# Mutating a minibinder against a nucleotidyltransferase domain protein

The target, a nucleotidyltransferase domain protein from Candidatus Methanofastidiosa (possibly just one domain of it): MNSKSIDLIPNKKLTKFCKDNHIKKMSLFGSALTDSFNSESDIDLLVEFEEGQTPGIFKILEMEEEISSLLEGRKVDLRTPKDISRYFRVQVIESSEVLYAQS

The starting design, an 81-residue minibinder: QSAAERYVAKLKRFGVERVIRKMLSRVDAALEDPDIARLFRASGLSPDNLAFKVMLEQLRNGGKDLNEEEFAALIRRILRQ

The two are predicted to dock like this:
Amino acid sequence: MNSKSIDLIPNKKLTKFCKDNHIKKMSLFGSALTDSFNSESDIDLLVEFEEGQTPGIFKILEMEEEISSLLEGRKVDLRTPKDISRYFRVQVIESSEVLYAQS
Amino acid sequence: QSAAERYVAKLKRFGVERVIRKMLSRVDAALEDPDIARLFRASGLSPDNLAFKVMLEQLRNGGKDLNEEEFAALIRRILRQ
């Protein structure tokens, strides 16, 4: 089942957000990749920042609010690879759907 | 306004439980996160404090929401600093 969240974020706004925030890669993971995903589901995003650019926790929370506003107020959970349990980290990264990546 | 007052304002803006849950998701990198380090210094809690580390691990490993009394106690700990 194809994810619907890609259609919800204008490509240009996503690209600008990622560039402004030094994001190297942003991927969709979690429930958005399942058959139970719907318009009320939370959005789980995996983000990789450029080297040395990982922001603190309050900036991450501000980013979640900004992305949420782009998604009509849907709740957003923004995580880095280090925020994923090391037991599941590779599996989560490999199964994620890429929304943005630097060339 | 002091640095501590600004951090308390951010905790109240985002909600203490939300901030704590985000801190728990960063356990492996906690000492390197500048917001977490400043929060520990402003609150008087140390990243090396064993009781604090045990609390964080219990929340991460348990997967359960705090009950009302546990949540209130945690808020009082953070805000009294």

The site centers on a target helix that displays hydrophobic I57, F58 and L61 beside acidic E62, E64 and E65. Nearby lie a target strand carrying D77, L78 and R79, and a stretch with K82, D83, R86 and R89.

In the starting design, binder Y7, K10, F14 and V19 gather around target F58. Binder R13, R18, K22 and R26 form salt bridges with the target's acids, while binder P34 and D35 meet target G56.

All structures and binding effects here are computed rather than measured, and could be wrong.

## 1. E69D

Is the binder worse after E69D than the starting design? No, it is predicted to bind about the same.

Binder position 69, in helix 5, makes no lasting contact with the target as either glutamate or aspartate. Shortening the side chain while keeping its charge probably changes little at the interface. The starting design remains the best design so far.

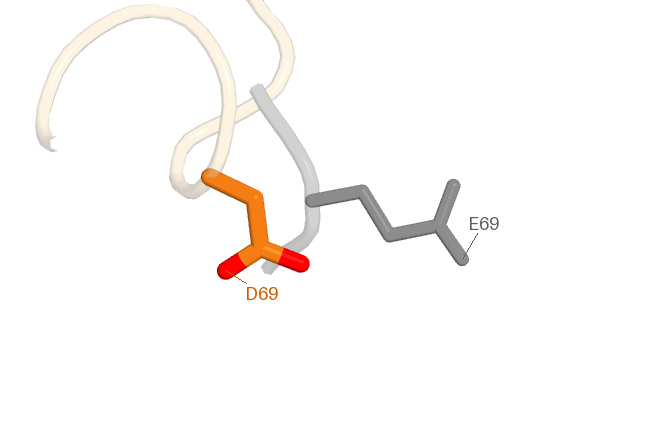
E69D, with the old binder overlaid on the new pose, the old side chain gray and the new one orange; target residues, otherwise blue, are too distant to be drawn. Dashes in these pictures mark polar contacts in a single prediction; the text counts only contacts that most of the models share.

## 2. F14I

Is binding impaired by F14I? Yes, the prediction is that it is impaired.

In binder helix 1, F14 lies against target F58, L61, E62 and E65. With isoleucine the complex cannot be modelled reliably, so the new contacts are unknown. Isoleucine branches right next to the backbone, which may fit this helical position poorly. F14 stays.

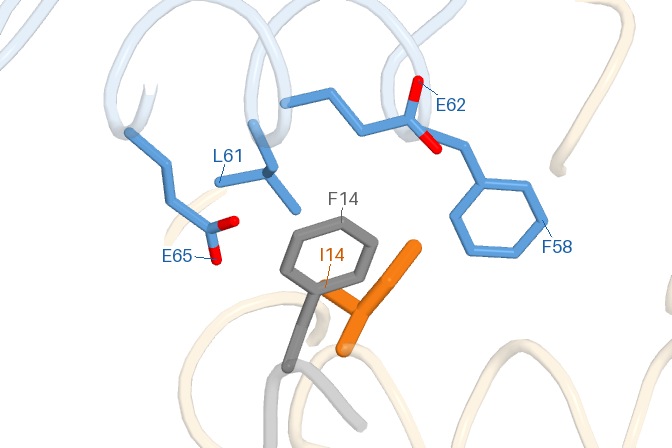
F14I beside target F58, L61, E62 and E65.

## 3. K22M

Gain, loss or no change from K22M? A predicted loss.

Binder K22, in helix 2, rests its carbon chain on target I57 and L61, forms salt bridges with E64 and D77, and hydrogen-bonds to the L78 backbone. Methionine offers a similar chain without the charged tip. The variant has no dependable pose, but losing those polar interactions is a plausible cause. The mutation is dropped.

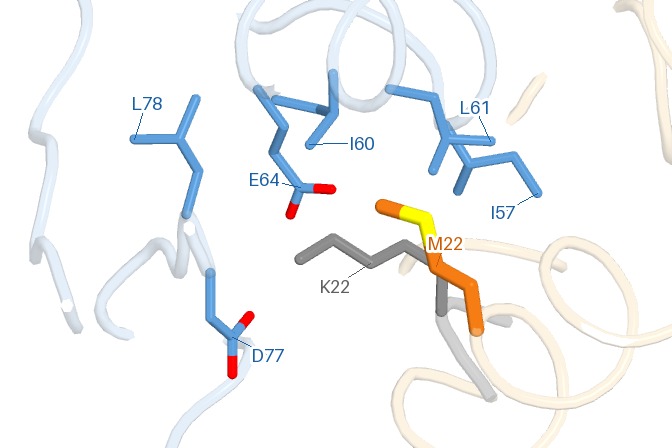
K22M among target I57, I60, L61, E64, D77 and L78.

## 4. P34Q

Does P34Q make a worse binder than the best design so far? No, modelled binding is about the same.

Binder P34, in helix 3, touches target G56, whereas glutamine finds no steady partner. The pose shifts, bringing binder R26 against target I57 and taking binder D35 off the side of target F58. These changes may offset one another. P34 is retained.

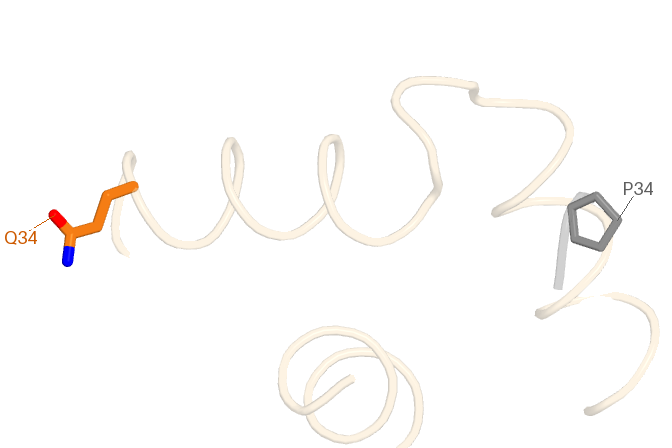
P34Q, with the old binder overlaid on the new pose and no target residue near enough to draw.

## 5. R26H

Is binding impaired by R26H? No, it is predicted to be preserved.

Binder R26, in helix 2, forms a salt bridge with target D83. Histidine instead lies along target K82, D83, I84 and S85, hydrogen-bonding to the backbones of D83 and I84. The new contacts seem to compensate for the salt bridge without surpassing it, and the mutation is not kept.

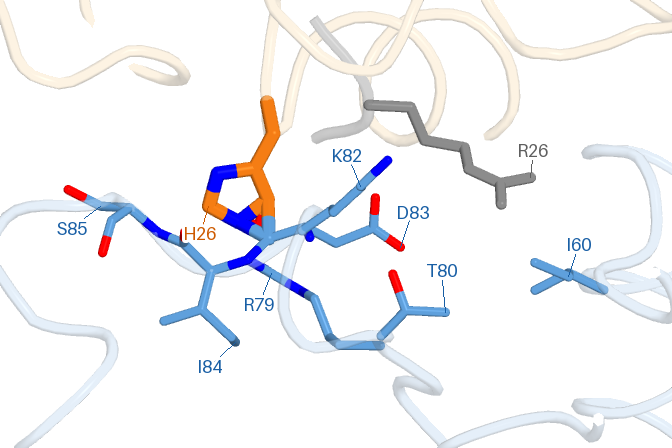
R26H with target I60, R79, T80, K82, D83, I84 and S85.

## 6. K22R

Gain, loss or no change from K22R? A large predicted gain.

Like lysine, arginine at this helix 2 position touches target I57 and L61, pairs with E64 and hydrogen-bonds to the L78 backbone. It gives up the salt bridge to target D77 and sits near the like-charged R79. Elsewhere, binder S25 gains a hydrogen bond to target R79.

These contacts do not fully explain so large an effect. Arginine keeps the charge that methionine lacks, and its broad tip may offer better hydrogen-bond geometry than lysine's. K22R is carried forward into the best design so far.

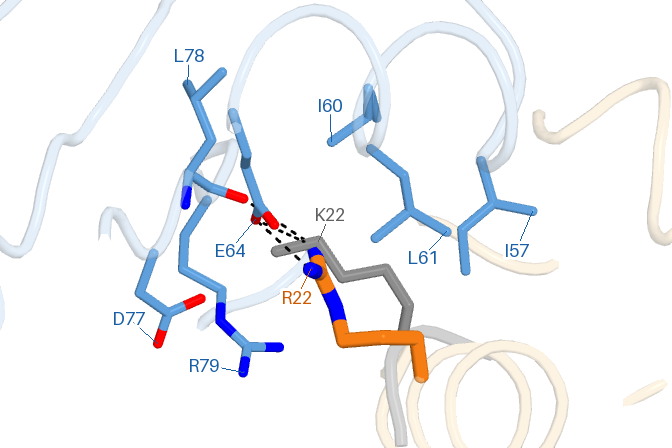
K22R among target I57, I60, L61, E64, D77, L78 and R79.

## 7. F14I with R22 present

Is the binder worse after F14I than the best design so far, which now carries R22? Yes, it is predicted to bind far worse.

Binder F14 still spans target F58, L61, E62 and E65 before the mutation, and isoleucine again leaves the pose uncertain. Arginine in the neighboring helix apparently cannot make up for a poorly suited shape at position 14. F14 stays.

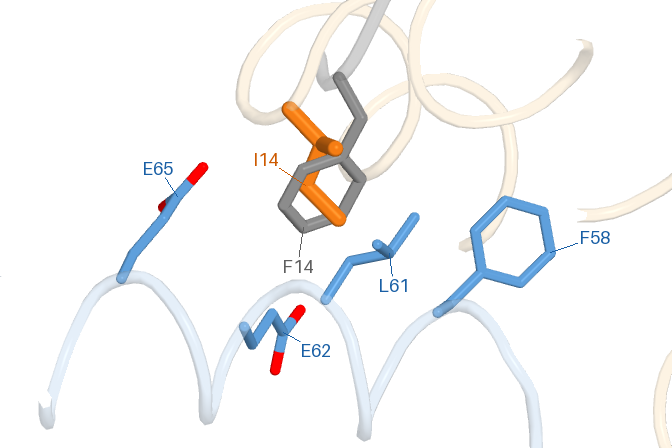
F14I in the R22 binder, beside target F58, L61, E62 and E65.

## 8. R26F

Is binding impaired by R26F? Not at all; predicted binding is enhanced.

Binder R26 touches target I57 and pairs with D83. Phenylalanine trades that salt bridge for nonpolar contact with both I57 and I60, a natural match for an aromatic ring.

The pose also shifts. Binder R22 and S25 take up target D83, with S25 leaving target R79. Binder E32 switches its salt bridge from target K82 to R89, and binder D33 loses touch with target G56. The benefit may come from covering hydrophobic surface while D83 finds other partners. R26F joins K22R in the best design so far.

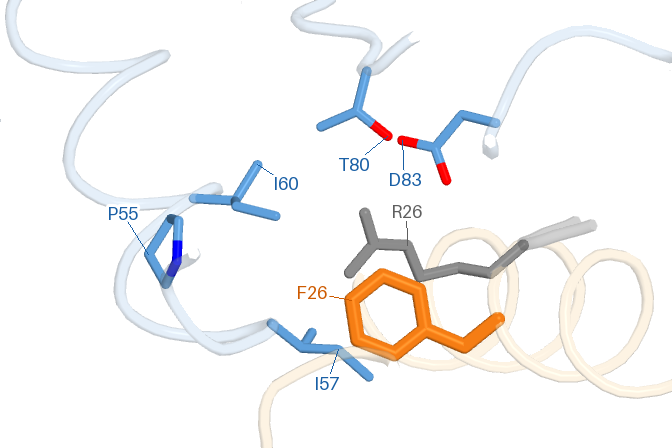
R26F with target P55, I57, I60, T80 and D83.

## 9. E32L

Gain, loss or no change from E32L? A loss in computed binding.

Binder E32, in helix 2, lies against target R86 and forms a salt bridge with R89. Leucine has neither contact and touches target K82 instead. This positively charged edge of the site probably suits an acid better than a hydrocarbon. E32 is retained.

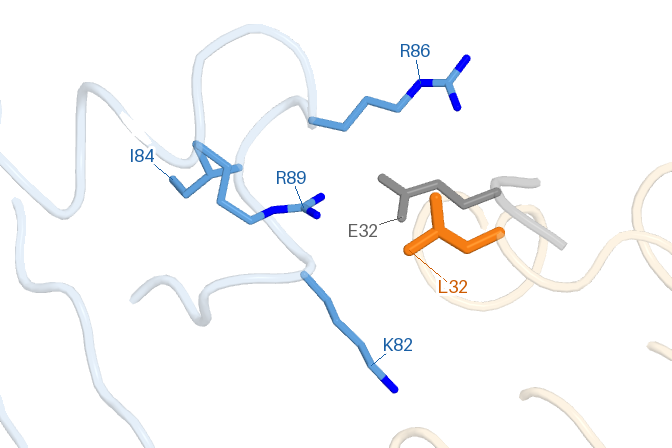
E32L near target K82, I84, R86 and R89.

## 10. F14L

Does F14L leave the binder worse than the best design so far? No, it is expected to bind about the same.

Leucine keeps phenylalanine's contacts with target F58 and L61 but not those with E62 and E65. Around it, binder L11 reaches target F58, binder R13 pairs with target E62, and binder R18 hydrogen-bonds to the target L61 backbone. Binder S25 and F26 lose their respective contacts with target D83 and I60.

The ring therefore looks dispensable. Leucine is isoleucine's isomer but branches farther from the backbone, suggesting that shape or helix preference separates them. With no predicted gain, F14 stays.

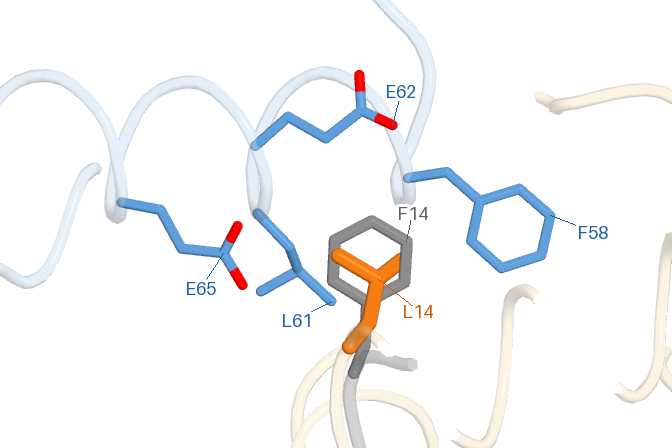
F14L beside target F58, L61, E62 and E65.

## 11. M23V

Is binding impaired by M23V? No, it is preserved in the prediction.

Binder M23, in helix 2, only grazes target I57, and the shorter valine does likewise. So light a contact probably leaves little to lose by shrinking the side chain. M23 is retained.

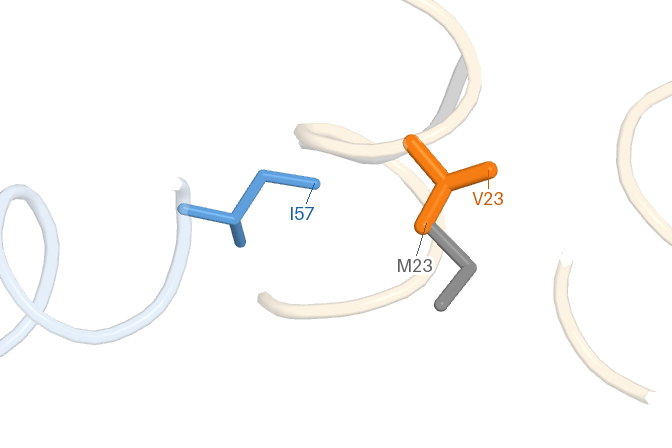
M23V next to target I57.

## 12. G63I

Gain, loss or no change from G63I? A large predicted loss.

Binder G63 sits in a loop and just brushes target F58. Isoleucine makes no consistent target contact, while binder R13 gains a salt bridge to target E62. The contacts do not account for the result. Glycine allows backbone angles that are difficult for isoleucine, so the mutation may distort the loop. G63 stays.

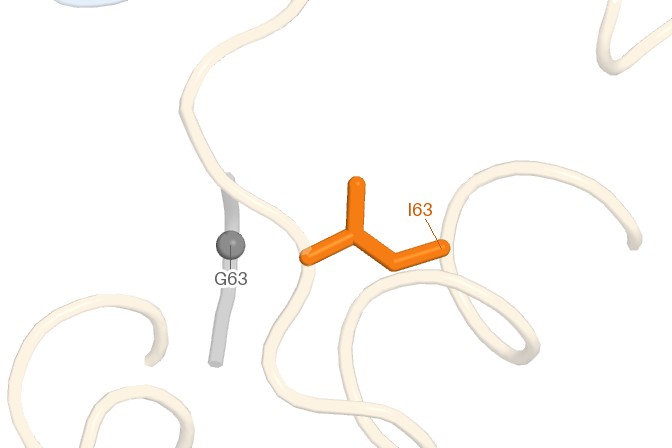
G63I, with the old binder overlaid on the new pose and no target residue near enough to draw.

## 13. M23W

Is the binder worse after M23W than the best design so far? Yes, it is predicted to bind worse.

Tryptophan turns methionine's glancing contact with target I57 into a fuller one, and binder R13 pairs with target E62. However, binder F26 comes away from target I60, and binder E68 loses its hydrogen bond to target T80. Since the smaller valine is tolerated here, the bulky ring may be crowding its neighbors. The mutation is dropped.

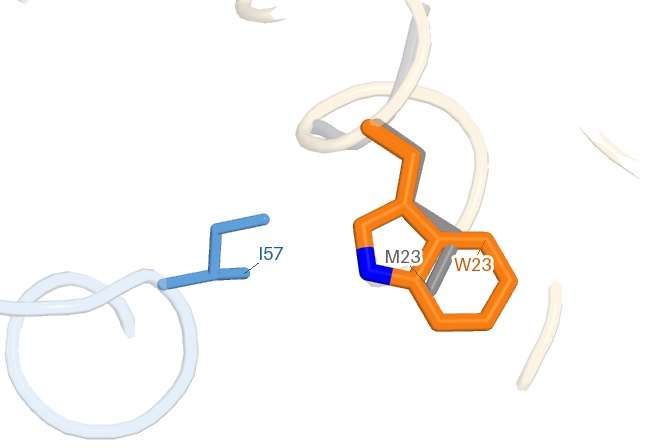
M23W next to target I57.

## 14. F71M

Is binding impaired by F71M? No, modelled binding is preserved.

Binder F71 reaches from helix 5 to rest on target I57. Methionine only skims that residue, and binder R13 picks up target E62. Because binder F26 also covers target I57, a flexible nonpolar side chain may suffice at position 71. F71 is retained.

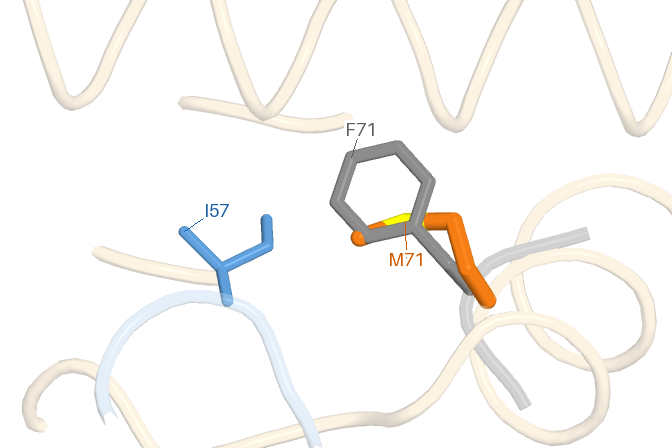
F71M next to target I57.

## 15. S25R

Gain, loss or no change from S25R? A predicted gain.

Binder S25, in helix 2, hydrogen-bonds to target D83. The longer arginine reaches target D77 for a salt bridge and lies along R79 and D83. Elsewhere, binder R13 gains a salt bridge to target E62, and binder E68 loses its hydrogen bond to target T80.

The added charge pairing and surface contact seem to outweigh any repulsion from nearby target R79. S25R joins K22R and R26F in the best design so far.

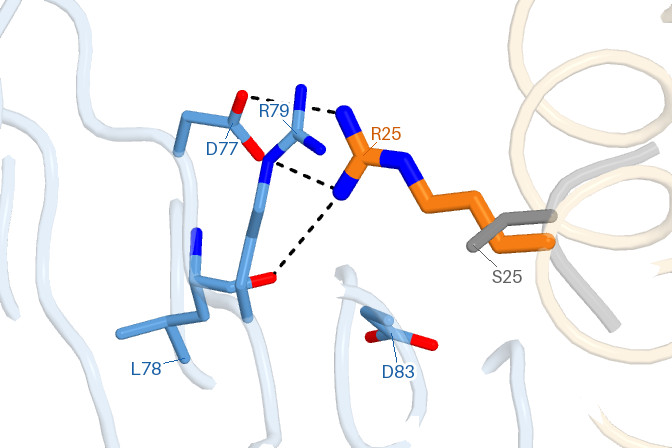
S25R with target D77, L78, R79 and D83.

## 16. K10Q

Does K10Q make a worse binder than the best design so far? No, predicted binding is about the same.

At this position in binder helix 1, lysine and glutamine both lean on target F58. The contact probably relies on the carbon chain they share more than on lysine's charge. K10 stays.

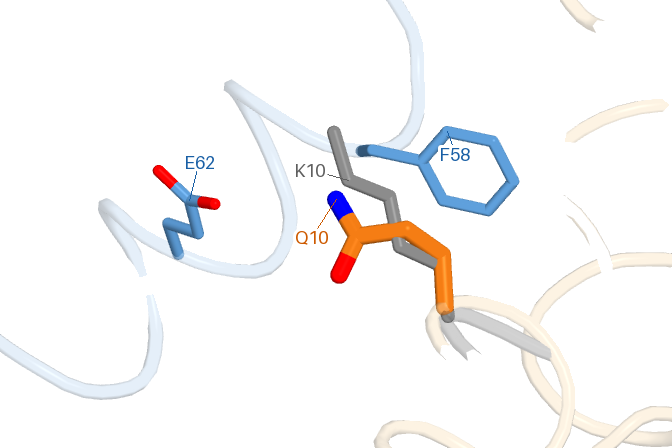
K10Q near target F58 and E62.

## 17. F14Q

Is binding impaired by F14Q? No, it is computed to be preserved.

Where phenylalanine covers target F58, L61, E62 and E65, glutamine touches L61 and hydrogen-bonds to E65. Binder R13 loses its salt bridge to target E62.

Binder position 14 straddles hydrophobic and acidic surface, so a polar bond may replace some nonpolar contact. Glutamine, like leucine and phenylalanine, also lacks isoleucine's branch beside the backbone. F14 is retained.

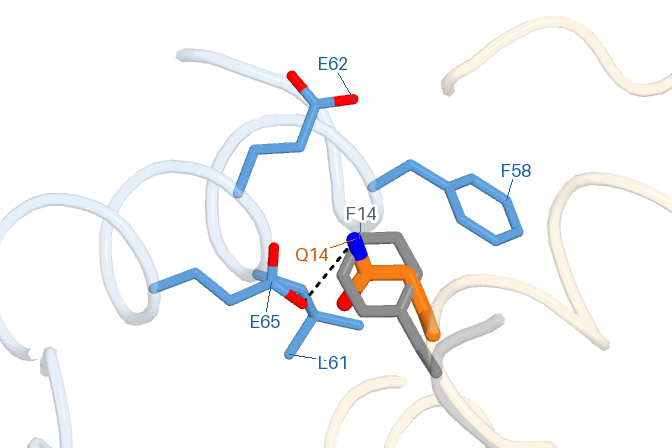
F14Q beside target F58, L61, E62 and E65.

## 18. R13K

Gain, loss or no change from R13K? Essentially no change in predicted binding.

Binder R13, in helix 1, forms salt bridges with target E62 and E65, while lysine scarcely reaches either. Those bridges may contribute little, or a positive charge in the vicinity may be enough. R13 stays.

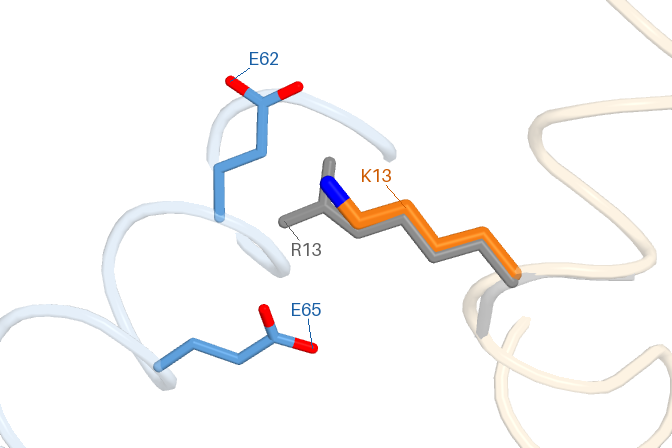
R13K near target E62 and E65.

## The final design

The overall best is variant 15, which combines K22R, R26F and S25R, all in binder helix 2. It is predicted to bind far better than the starting design, and its interface is modelled with confidence.

Its sequence: QSAAERYVAKLKRFGVERVIRRMLRFVDAALEDPDIARLFRASGLSPDNLAFKVMLEQLRNGGKDLNEEEFAALIRRILRQ

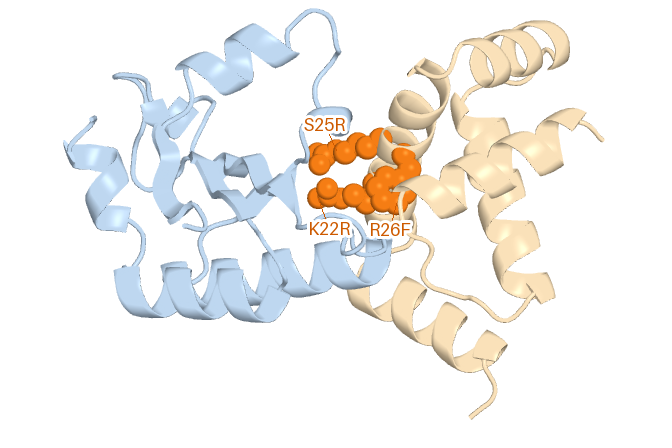
The whole final complex, with the target pale blue, the binder pale orange and the side chains that differ from the start as orange spheres.

## What this target wants from a binder

The predictions favor nonpolar cover for target I57, F58 and L61. Binder Y7, K10, L11, F14 and V19 surround F58, binder F14 and R18 meet L61, and binder R22, M23, F26 and F71 meet I57. Phenylalanine is the preferred residue among those tried at position 26. Binder D65 adds hydrogen bonds to the target backbone from I57 to K59, though no variant tests it.

Beside this patch, the predictions favor long side chains of complementary charge. Arginine at binder position 22 engages target E64, D77, D83 and the L78 backbone, and arginine at 25 also pairs with target D77. Glutamate at binder position 32 suits target R86 and R89. Binder R13 and R18 pair with the acids of the target helix.

Some binder positions allow alternatives with no predicted benefit or cost: glutamine at 10, lysine at 13, leucine or glutamine at 14, valine at 23 and methionine at 71. The predictions argue against isoleucine at 14, uncharged methionine at 22, bulky tryptophan at 23, leucine in place of the acid at 32, and isoleucine in place of the loop glycine at 63.